The binder covers a surface made of a short helix, the loops on either side of it and a neighbouring strand region, where nonpolar side chains mix with hydrogen-bonding groups. This surface belongs to a Vibrio protein, the hypervirulence associated protein TUDOR domain-containing protein.

Target: MKTKRKAEDFKVDQKVSWTSQARGAVTKKSGKVVAIKPVGITSSAYAKANFPNHAKMFDGHLDSRKVTLLVEVPNGNAKPKLYLPYPSTLKDED

Starting antibody Fv: VH: EVQLVQSGAEVKKPGSSVKVSCKASGGTFRYYRYSWVRQAPGQGLEWMGGILIVTDTINYAQKFQGRVTITADESTSTAYMELSSLRSEDTAVYYCAREDLRLFGFDIWGQGTLVTVSS VL: NFMLTQPHSVSESPGKTVTISCTRSSGDTENFLVYWYQQRPGSAPTTVIYRNKNRPSGVPDRFSGSIDSSSNSASLTISGLKTEDEADYYCQSFDFDLGVWVFGGGTKLTVL

Computed backbone of the complex, before any changes:
Amino acid sequence: MKTKRKAEDFKVDQKVSWTSQARGAVTKKSGKVVAIKPVGITSSAYAKANFPNHAKMFDGHLDSRKVTLLVEVPNGNAKPKLYLPYPSTLKDED
Amino acid sequence: EVQLVQSGAEVKKPGSSVKVSCKASGGTFRYYRYSWVRQAPGQGLEWMGGILIVTDTINYAQKFQGRVTITADESTSTAYMELSSLRSEDTAVYYCAREDLRLFGFDIWGQGTLVTVSS
Amino acid sequence: NFMLTQPHSVSESPGKTVTISCTRSSGDTENFLVYWYQQRPGSAPTTVIYRNKNRPSGVPDRFSGSIDSSSNSASLTISGLKTEDEADYYCQSFDFDLGVWVFGGGTKLTVL
């Protein structure tokens, strides 16, 4: 039986990809793990403090009871994007 | 083995500036916050400010806003703190300390730098 | 930003238990992380508790930490007191809105 990966199984600088669905479209995103947020702080507060110059692709995420991955996706010449993908949806990239 | 090695003790006159260095050796510099904490004789610890290297994010305690400048040089793995308009009340030991973004607290401290401000 | 308040001093006999309190003046319950540092005279501080209740490697299990987020409070408990525990103890927390660390005023522990 395979165990689903948790956020703690990842490392900073690890390259990852996943698919997401919005407005009926499926897109593939590729990025780099830039942080592994511990419990005891919300993802919104954590990102505000540590990643002020990233475009936050999440709203009102207040879950302080989970370890959470922060993944950076390049955005051309604009602010890089910061996503919180579920660890179980991630594929490793090299 | 990771160490933070600070520059040596300094004696300064009121109204001048001091710049203290903190060199990190034996580890990765990029993914840490480097903070400056001072302690006046017989007094408690006082956080002055810090820099998160990877995002170049710099924050200062309100008390020191306008007098303190924190910088870093990633190529030499060295953080700097400059305090201007020195007064006798700024006589203290100045520590650098680092923290991991996983919030393990200040896991490595420098040896401290005594700055004495006297006329 | 908030303040952290500690008792100025506490004392207790060897082998007994002491608790040092730390009270945050304000803040939300979702974002409260407390750290504890021990400082002996003439030395840099060392971490004894991080993220509320975790001990770094090498810190004895007689050191324990706890929080009560609803009352904005935290405690460091030292059981089986030894004379080498005589030191100053500082609590610390991070203000994630401002990106700043805050230290408590410190507590002098005397082991009689």

The structures, and every gain, loss or lack of effect, are computed rather than measured. Binder residues are marked HC (heavy chain) or LC (light chain); unmarked residues are the target's. Numbering runs sequentially along each chain.

## Round 1

Problem: HC T55 in CDR-H2 contacts F51 and hydrogen-bonds to the N50 backbone; HC L103 (CDR-H3) and LC R51 (CDR-L2) lie against P38. What do HC T55Y, HC L103W and LC R51F do?

Solution: They are predicted to destabilize the complex, so the starting sequence remains the working design. HC Y55 hydrogen-bonds to H54 and E72, but HC W103 only grazes P38. Losing the HC Y31–D13 hydrogen bond and LC D97–K48 salt bridge may outweigh the gains.

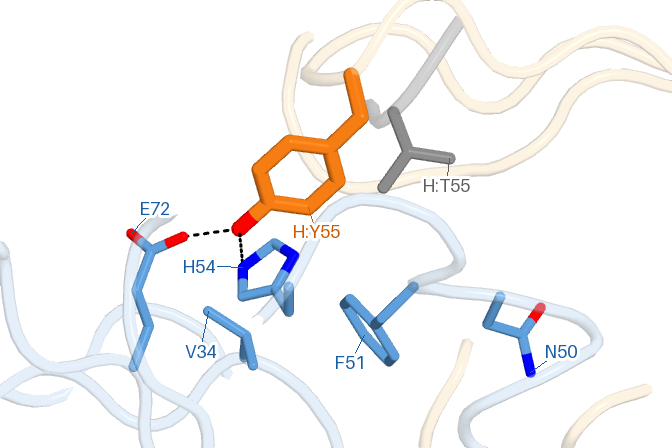
HC T55Y near F51, H54 and E72, with the old side chain gray, the new orange and target residues blue. Dashes in these pictures mark polar contacts in a single prediction; the text goes by what most predictions agree on, which may be fewer bonds.

## Round 2

Problem: HC R33 (CDR-H1) hydrogen-bonds to N50, LC L33 (CDR-L1) meets G40, and LC R51 meets P38. How do HC R33N, LC L33Q and LC R51V fare?

Solution: Strong destabilization is predicted, and no reliable binding pose emerges. Asparagine may be too short to reach N50, though no change is isolated.

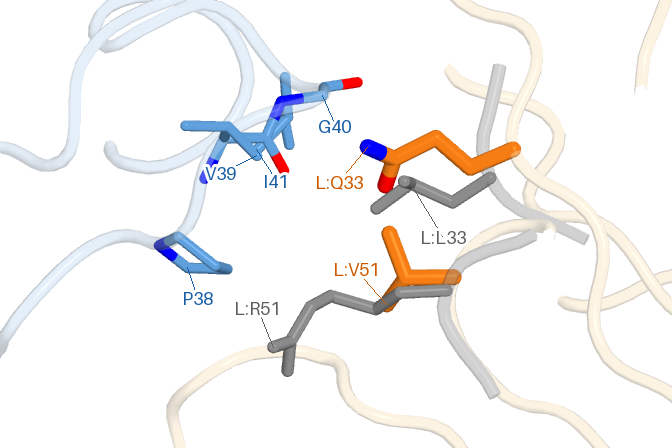
LC L33Q and LC R51V overlaid on the earlier pose, near P38 and G40.

## Round 3

Problem: HC L52 (CDR-H2) rests on N50 and HC L103 on P38; LC N31 (CDR-L1) touches I41 and hydrogen-bonds to the T42 backbone. What follows from HC L52K, HC L103I and LC N31H?

Solution: The trio is predicted to destabilize the complex greatly. Its placement is uncertain, but burying a lysine charge or disturbing the T42 bond could be costly.

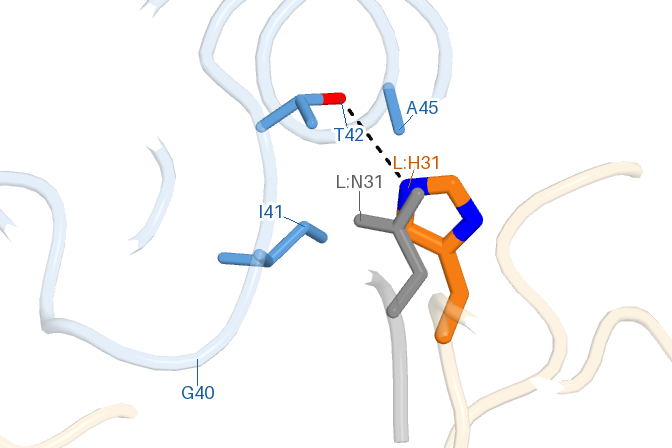
LC N31H beside I41 and T42.

## Round 4

Problem: HC T55 contacts N50 and F51, while LC L98 and LC G99 in CDR-L3 have no steady target partner. What of HC T55S, LC L98V and LC G99L?

Solution: These changes are predicted to stabilize the complex, and all enter the working design. LC L99 settles against K48 and A49, and LC F96 also reaches A49. This packing plausibly offsets the lost LC D97–K48 salt bridge. HC S55 only brushes P52 and N53, and LC V98 makes no lasting contact.

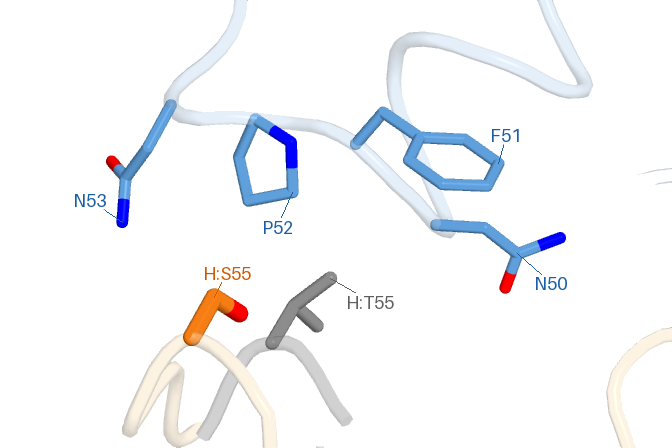
HC T55S near N50, F51, P52 and N53.

## Round 5

Problem: HC R33 hydrogen-bonds to N50 and the A49 backbone, HC S55 skims P52 and N53, and LC L99 covers K48 and A49. How do HC R33A, HC S55H and LC L99M compare?

Solution: The prediction is a far less stable complex, without a dependable pose. Alanine cannot supply arginine's side-chain hydrogen bonds, which probably contributes.

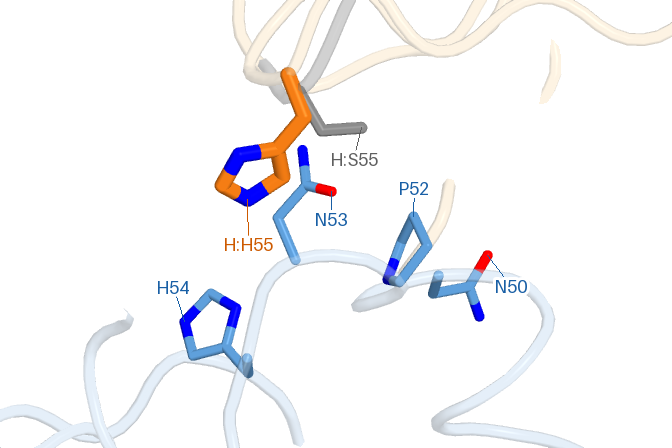
HC S55H overlaid on the earlier pose, near P52 and N53.

## Round 6

Problem: HC L52 lies against N50, and LC F96 (CDR-L3) spans I41, A45 and A49. What happens with HC L52G and LC F96V?

Solution: The pair is predicted to destabilize the complex. HC G52 loses contact and LC V96 keeps only A45. Although HC F104 gains Y46, the smaller residues probably cover too little surface.

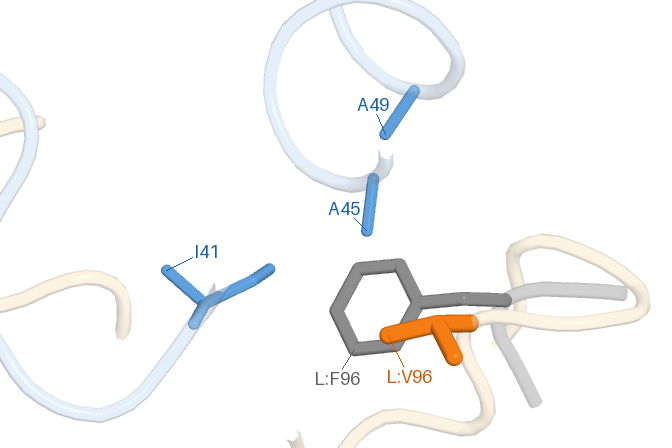
LC F96V beside I41, A45 and A49.

## Round 7

Problem: HC Y31 (CDR-H1) grazes K32, HC R33 bonds to A49 and N50, and LC F96 covers I41, A45 and A49. What do HC Y31W, HC R33T and LC F96Y bring?

Solution: They are predicted to destabilize the complex severely, leaving its geometry unresolved. Threonine lacks arginine's reach, and the added tyrosine hydroxyl may suit the nonpolar patch poorly.

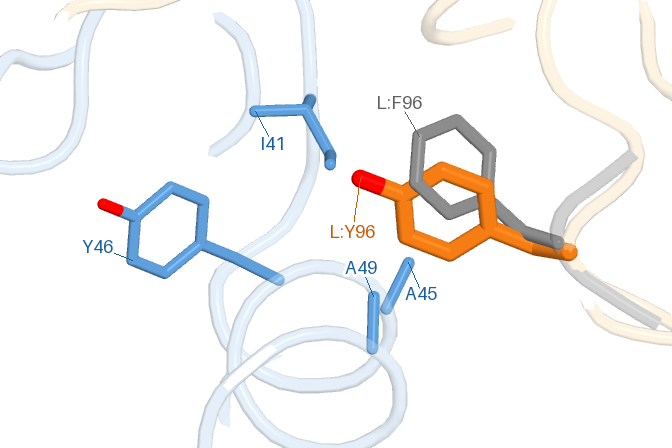
LC F96Y overlaid on the earlier pose, near I41, A45 and A49.

## Round 8

Problem: HC S55 lightly touches P52 and N53, as HC R102 (CDR-H3) does P38 and Y46. How do HC S55L and HC R102W fare?

Solution: Predicted stability falls. HC L55 meets F51 and HC W102 meets I36, so the contacts alone do not explain the loss.

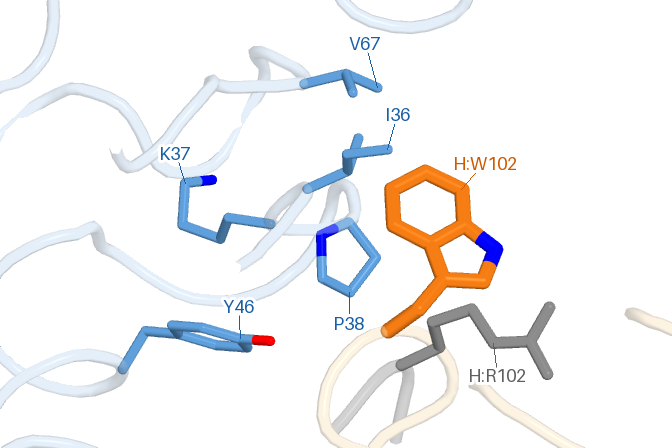
HC R102W near I36, P38 and Y46.

## Round 9

Problem: In CDR-L1, LC F32 brushes G40 and LC L33 rests on G40 and I41. What follows from LC F32T and LC L33R?

Solution: A large destabilization is predicted, with no trustworthy pose. Charged arginine may fit badly where leucine covers a nonpolar stretch of loop.

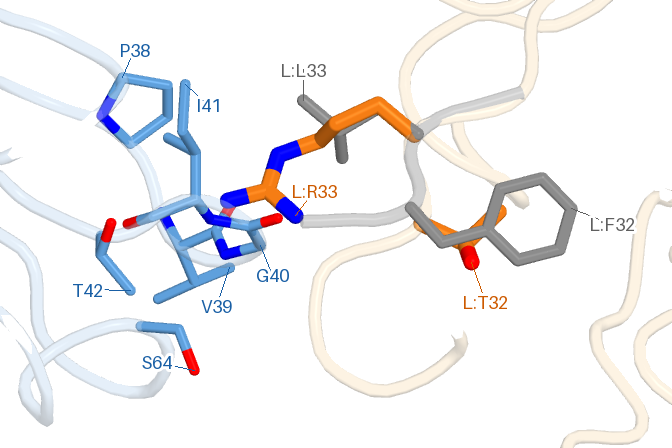
LC F32T and LC L33R overlaid on the earlier pose, near G40 and I41.

## Round 10

Problem: HC R33 bonds to A49 and N50, and LC F96 contacts I41, A45 and A49. What of HC R33L with LC F96V?

Solution: Together they are predicted to destabilize the complex sharply, and the binder cannot be placed reliably. LC F96V accompanies a milder loss in round 6, pointing to arginine's missing hydrogen bonds as the likelier cause.

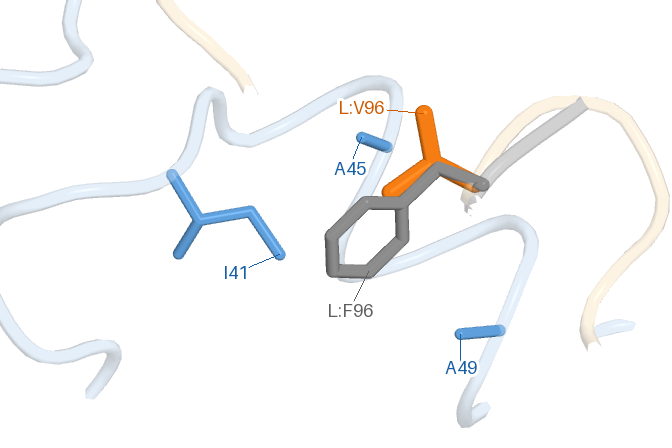
LC F96V overlaid on the earlier pose, near I41, A45 and A49.

## Round 11

Problem: HC L101 (CDR-H3) touches N50 and hydrogen-bonds through its backbone to Y46. In CDR-L1, LC E30 bonds to S64, while LC N31 bonds to T42 and touches I41. What do HC L101F, LC E30G and LC N31H do?

Solution: Modelled stability drops steeply, and the new contacts are uncertain. Glycine removes a hydrogen-bonding side chain, and either new ring might crowd its site.

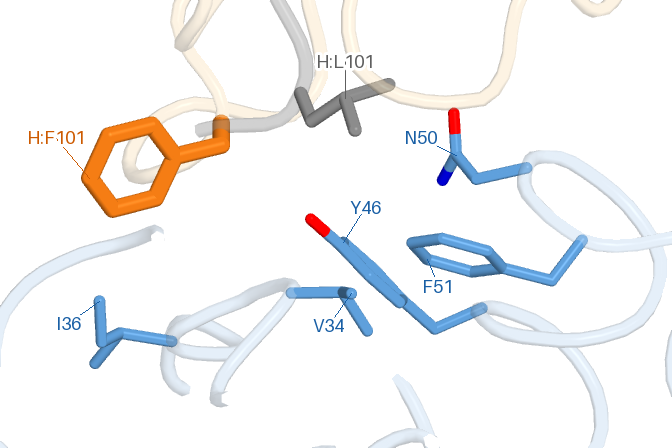
HC L101F near Y46, N50 and F51.

## Round 12

Problem: HC L103 nestles among P38, I41 and Y46, and LC L99 against K48 and A49. How do HC L103E and LC L99Q compare?

Solution: They are predicted to destabilize the complex. LC Q99 keeps both partners and HC F104 gains Y46 and A49, but HC E103 disengages, probably because a carboxylate suits that nonpolar patch poorly.

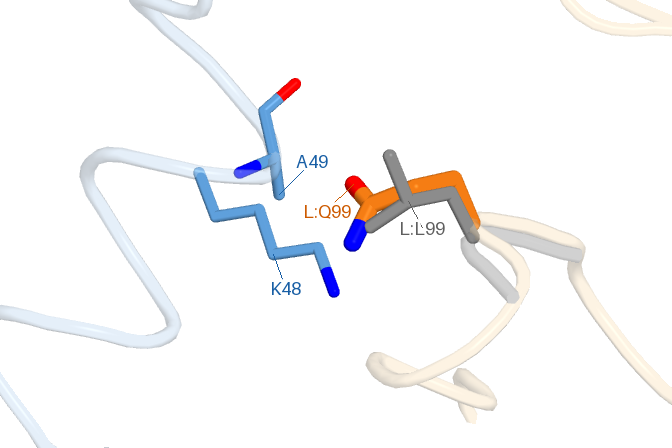
LC L99Q beside K48 and A49.

## Round 13

Problem: HC L103 contacts P38, I41 and Y46; LC L33 contacts G40 and I41. What happens with HC L103I and LC L33T?

Solution: Destabilization is predicted. HC I103 merely skims P38, and LC T33 skims G40. Thinner packing seems to outweigh a new hydrogen bond from LC R51 to the V39 backbone.

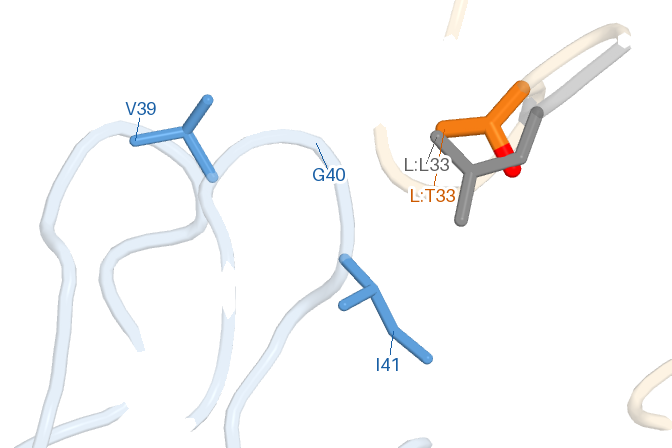
LC L33T near V39, G40 and I41.

## Round 14

Problem: LC N31 touches I41 and bonds to T42's backbone and side chain; LC F96 covers I41, A45 and A49. What do LC N31Y and LC F96H bring?

Solution: The complex is predicted to be heavily destabilized, with no clear pose. Tyrosine probably cannot reproduce asparagine's compact hydrogen bonding, and histidine brings polarity to a nonpolar site.

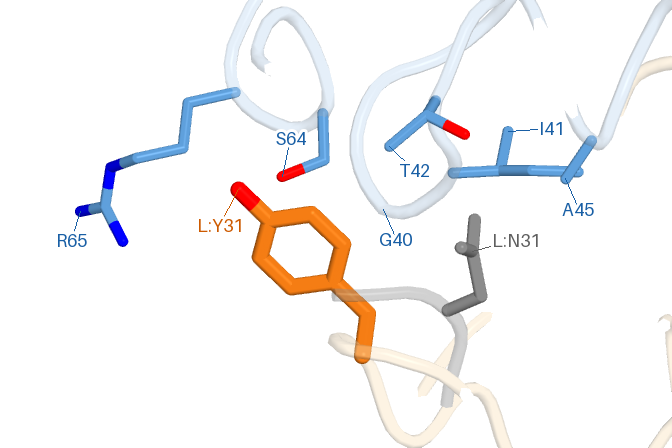
LC N31Y overlaid on the earlier pose, near I41 and T42.

## Round 15

Problem: HC T28 (CDR-H1) has no steady target partner, and LC F32 just grazes G40. How do HC T28L and LC F32Y fare?

Solution: They are predicted to stabilize the complex greatly, and both join the working design. HC L28 brushes V12 and D13, while LC Y32 makes no lasting contact. Elsewhere, HC Y31 gains V34, HC V54 gains V34 and F51, and LC L99 loses A49. The benefit may be indirect, through a shift in the binder's seating.

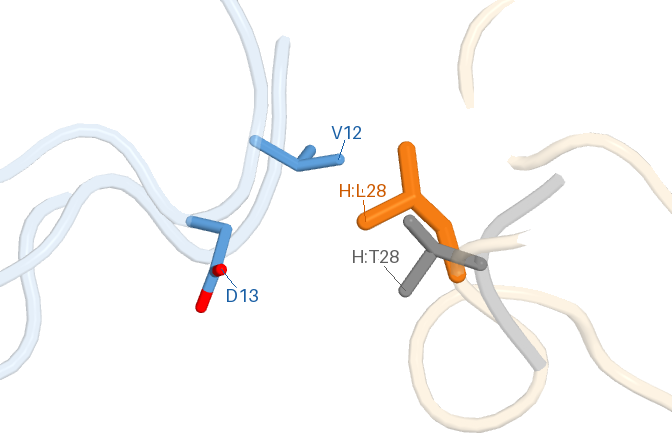
HC T28L near V12 and D13, with the old binder overlaid on the new pose.

## Round 16

Problem: HC I53 (CDR-H2) lacks steady target contact, and HC L103 now only skims P38. What follows from HC I53L and HC L103I?

Solution: Stabilization is predicted, and the working design takes both. Neither position alters its contacts, but HC L28 now rests on V12, which may help. HC L103I accompanies losses in rounds 3 and 13, so its own contribution is unclear.

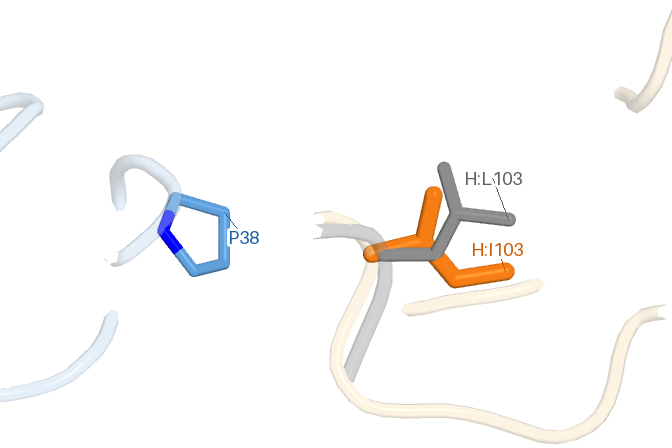
HC L103I beside P38.

## Round 17

Problem: HC Y31 covers V12, D13 and V34 and hydrogen-bonds to D13; HC I103 grazes P38; LC N31 bonds to T42. What of HC Y31D, HC I103V and LC N31D?

Solution: The set is predicted to destabilize the complex strongly. HC D31 keeps only V12, HC V103 still grazes P38, and LC D31 disengages. HC R30 gains a salt bridge to D13 but approaches the like-charged K32. Lost aromatic packing and T42 bonds probably dominate.

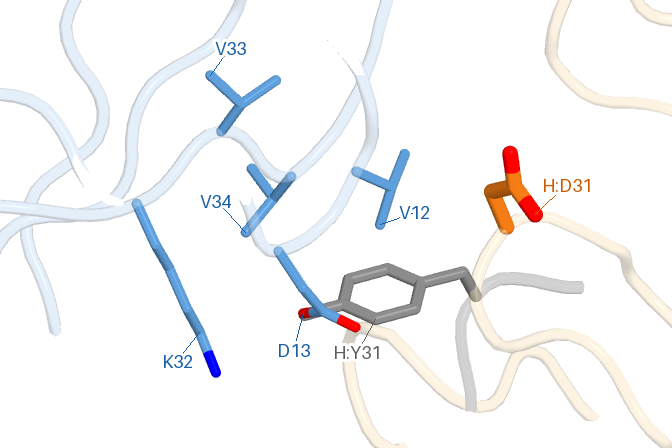
HC Y31D near V12, D13 and V34.

## Round 18

Problem: HC L52 lies against N50, and LC F94 (CDR-L3) against A49. What do HC L52D and LC F94N do?

Solution: A major destabilization is predicted, and no convincing pose appears. Both changes replace nonpolar cover on the helix with polar groups that are probably costly to bury.

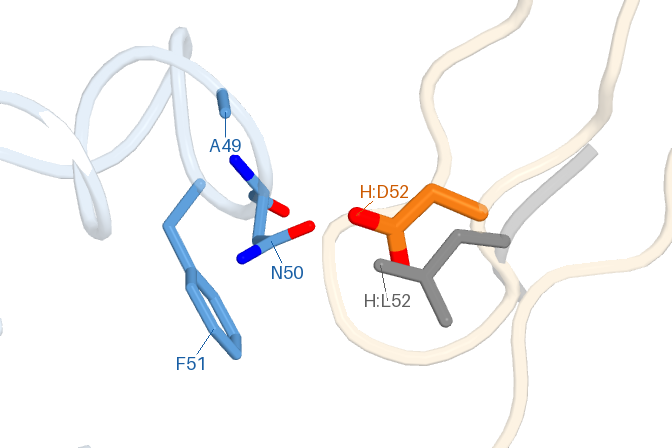
HC L52D overlaid on the earlier pose, near A49, N50 and F51.

## What the target wants

The best design is the working design from round 16, carrying HC T28L, HC I53L, HC T55S, HC L103I, LC F32Y, LC L98V and LC G99L.

Its sequence: VH: EVQLVQSGAEVKKPGSSVKVSCKASGGLFRYYRYSWVRQAPGQGLEWMGGILLVSDTINYAQKFQGRVTITADESTSTAYMELSSLRSEDTAVYYCAREDLRIFGFDIWGQGTLVTVSS VL: NFMLTQPHSVSESPGKTVTISCTRSSGDTENYLVYWYQQRPGSAPTTVIYRNKNRPSGVPDRFSGSIDSSSNSASLTISGLKTEDEADYYCQSFDFDVLVWVFGGGTKLTVL

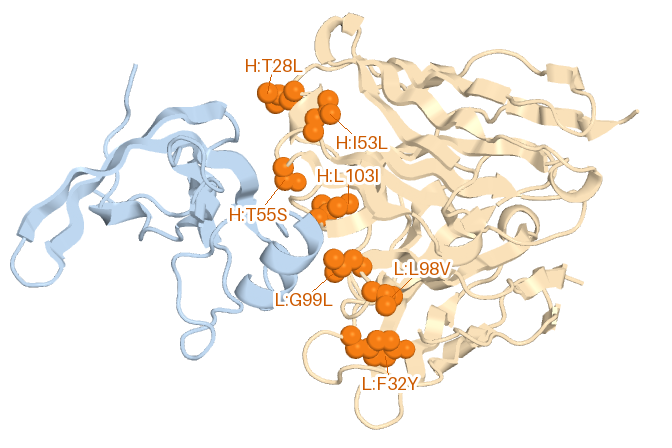
The final complex, with the target pale blue, the binder pale orange and side chains that differ from the start as orange spheres.

The predictions favor two polar anchors: the long HC R33 reaching A49 and N50, and the compact amide of LC N31 at T42. Around them they favor aromatic and aliphatic cover: HC Y31, HC L28 and HC V54 across V12, V34 and F51; HC L52 and HC L101 at N50; LC L99 along K48; and LC L33, LC F94, LC F96 and HC F104 over I41 and the helix.

Changes always come in groups, so individual preferences remain inferences. The predictions weigh against replacing either anchor, shrinking the packing residues or adding charge to the nonpolar patches. They favor small serine at HC 55 and leucine or isoleucine at HC 103 over the bulkier alternatives tried.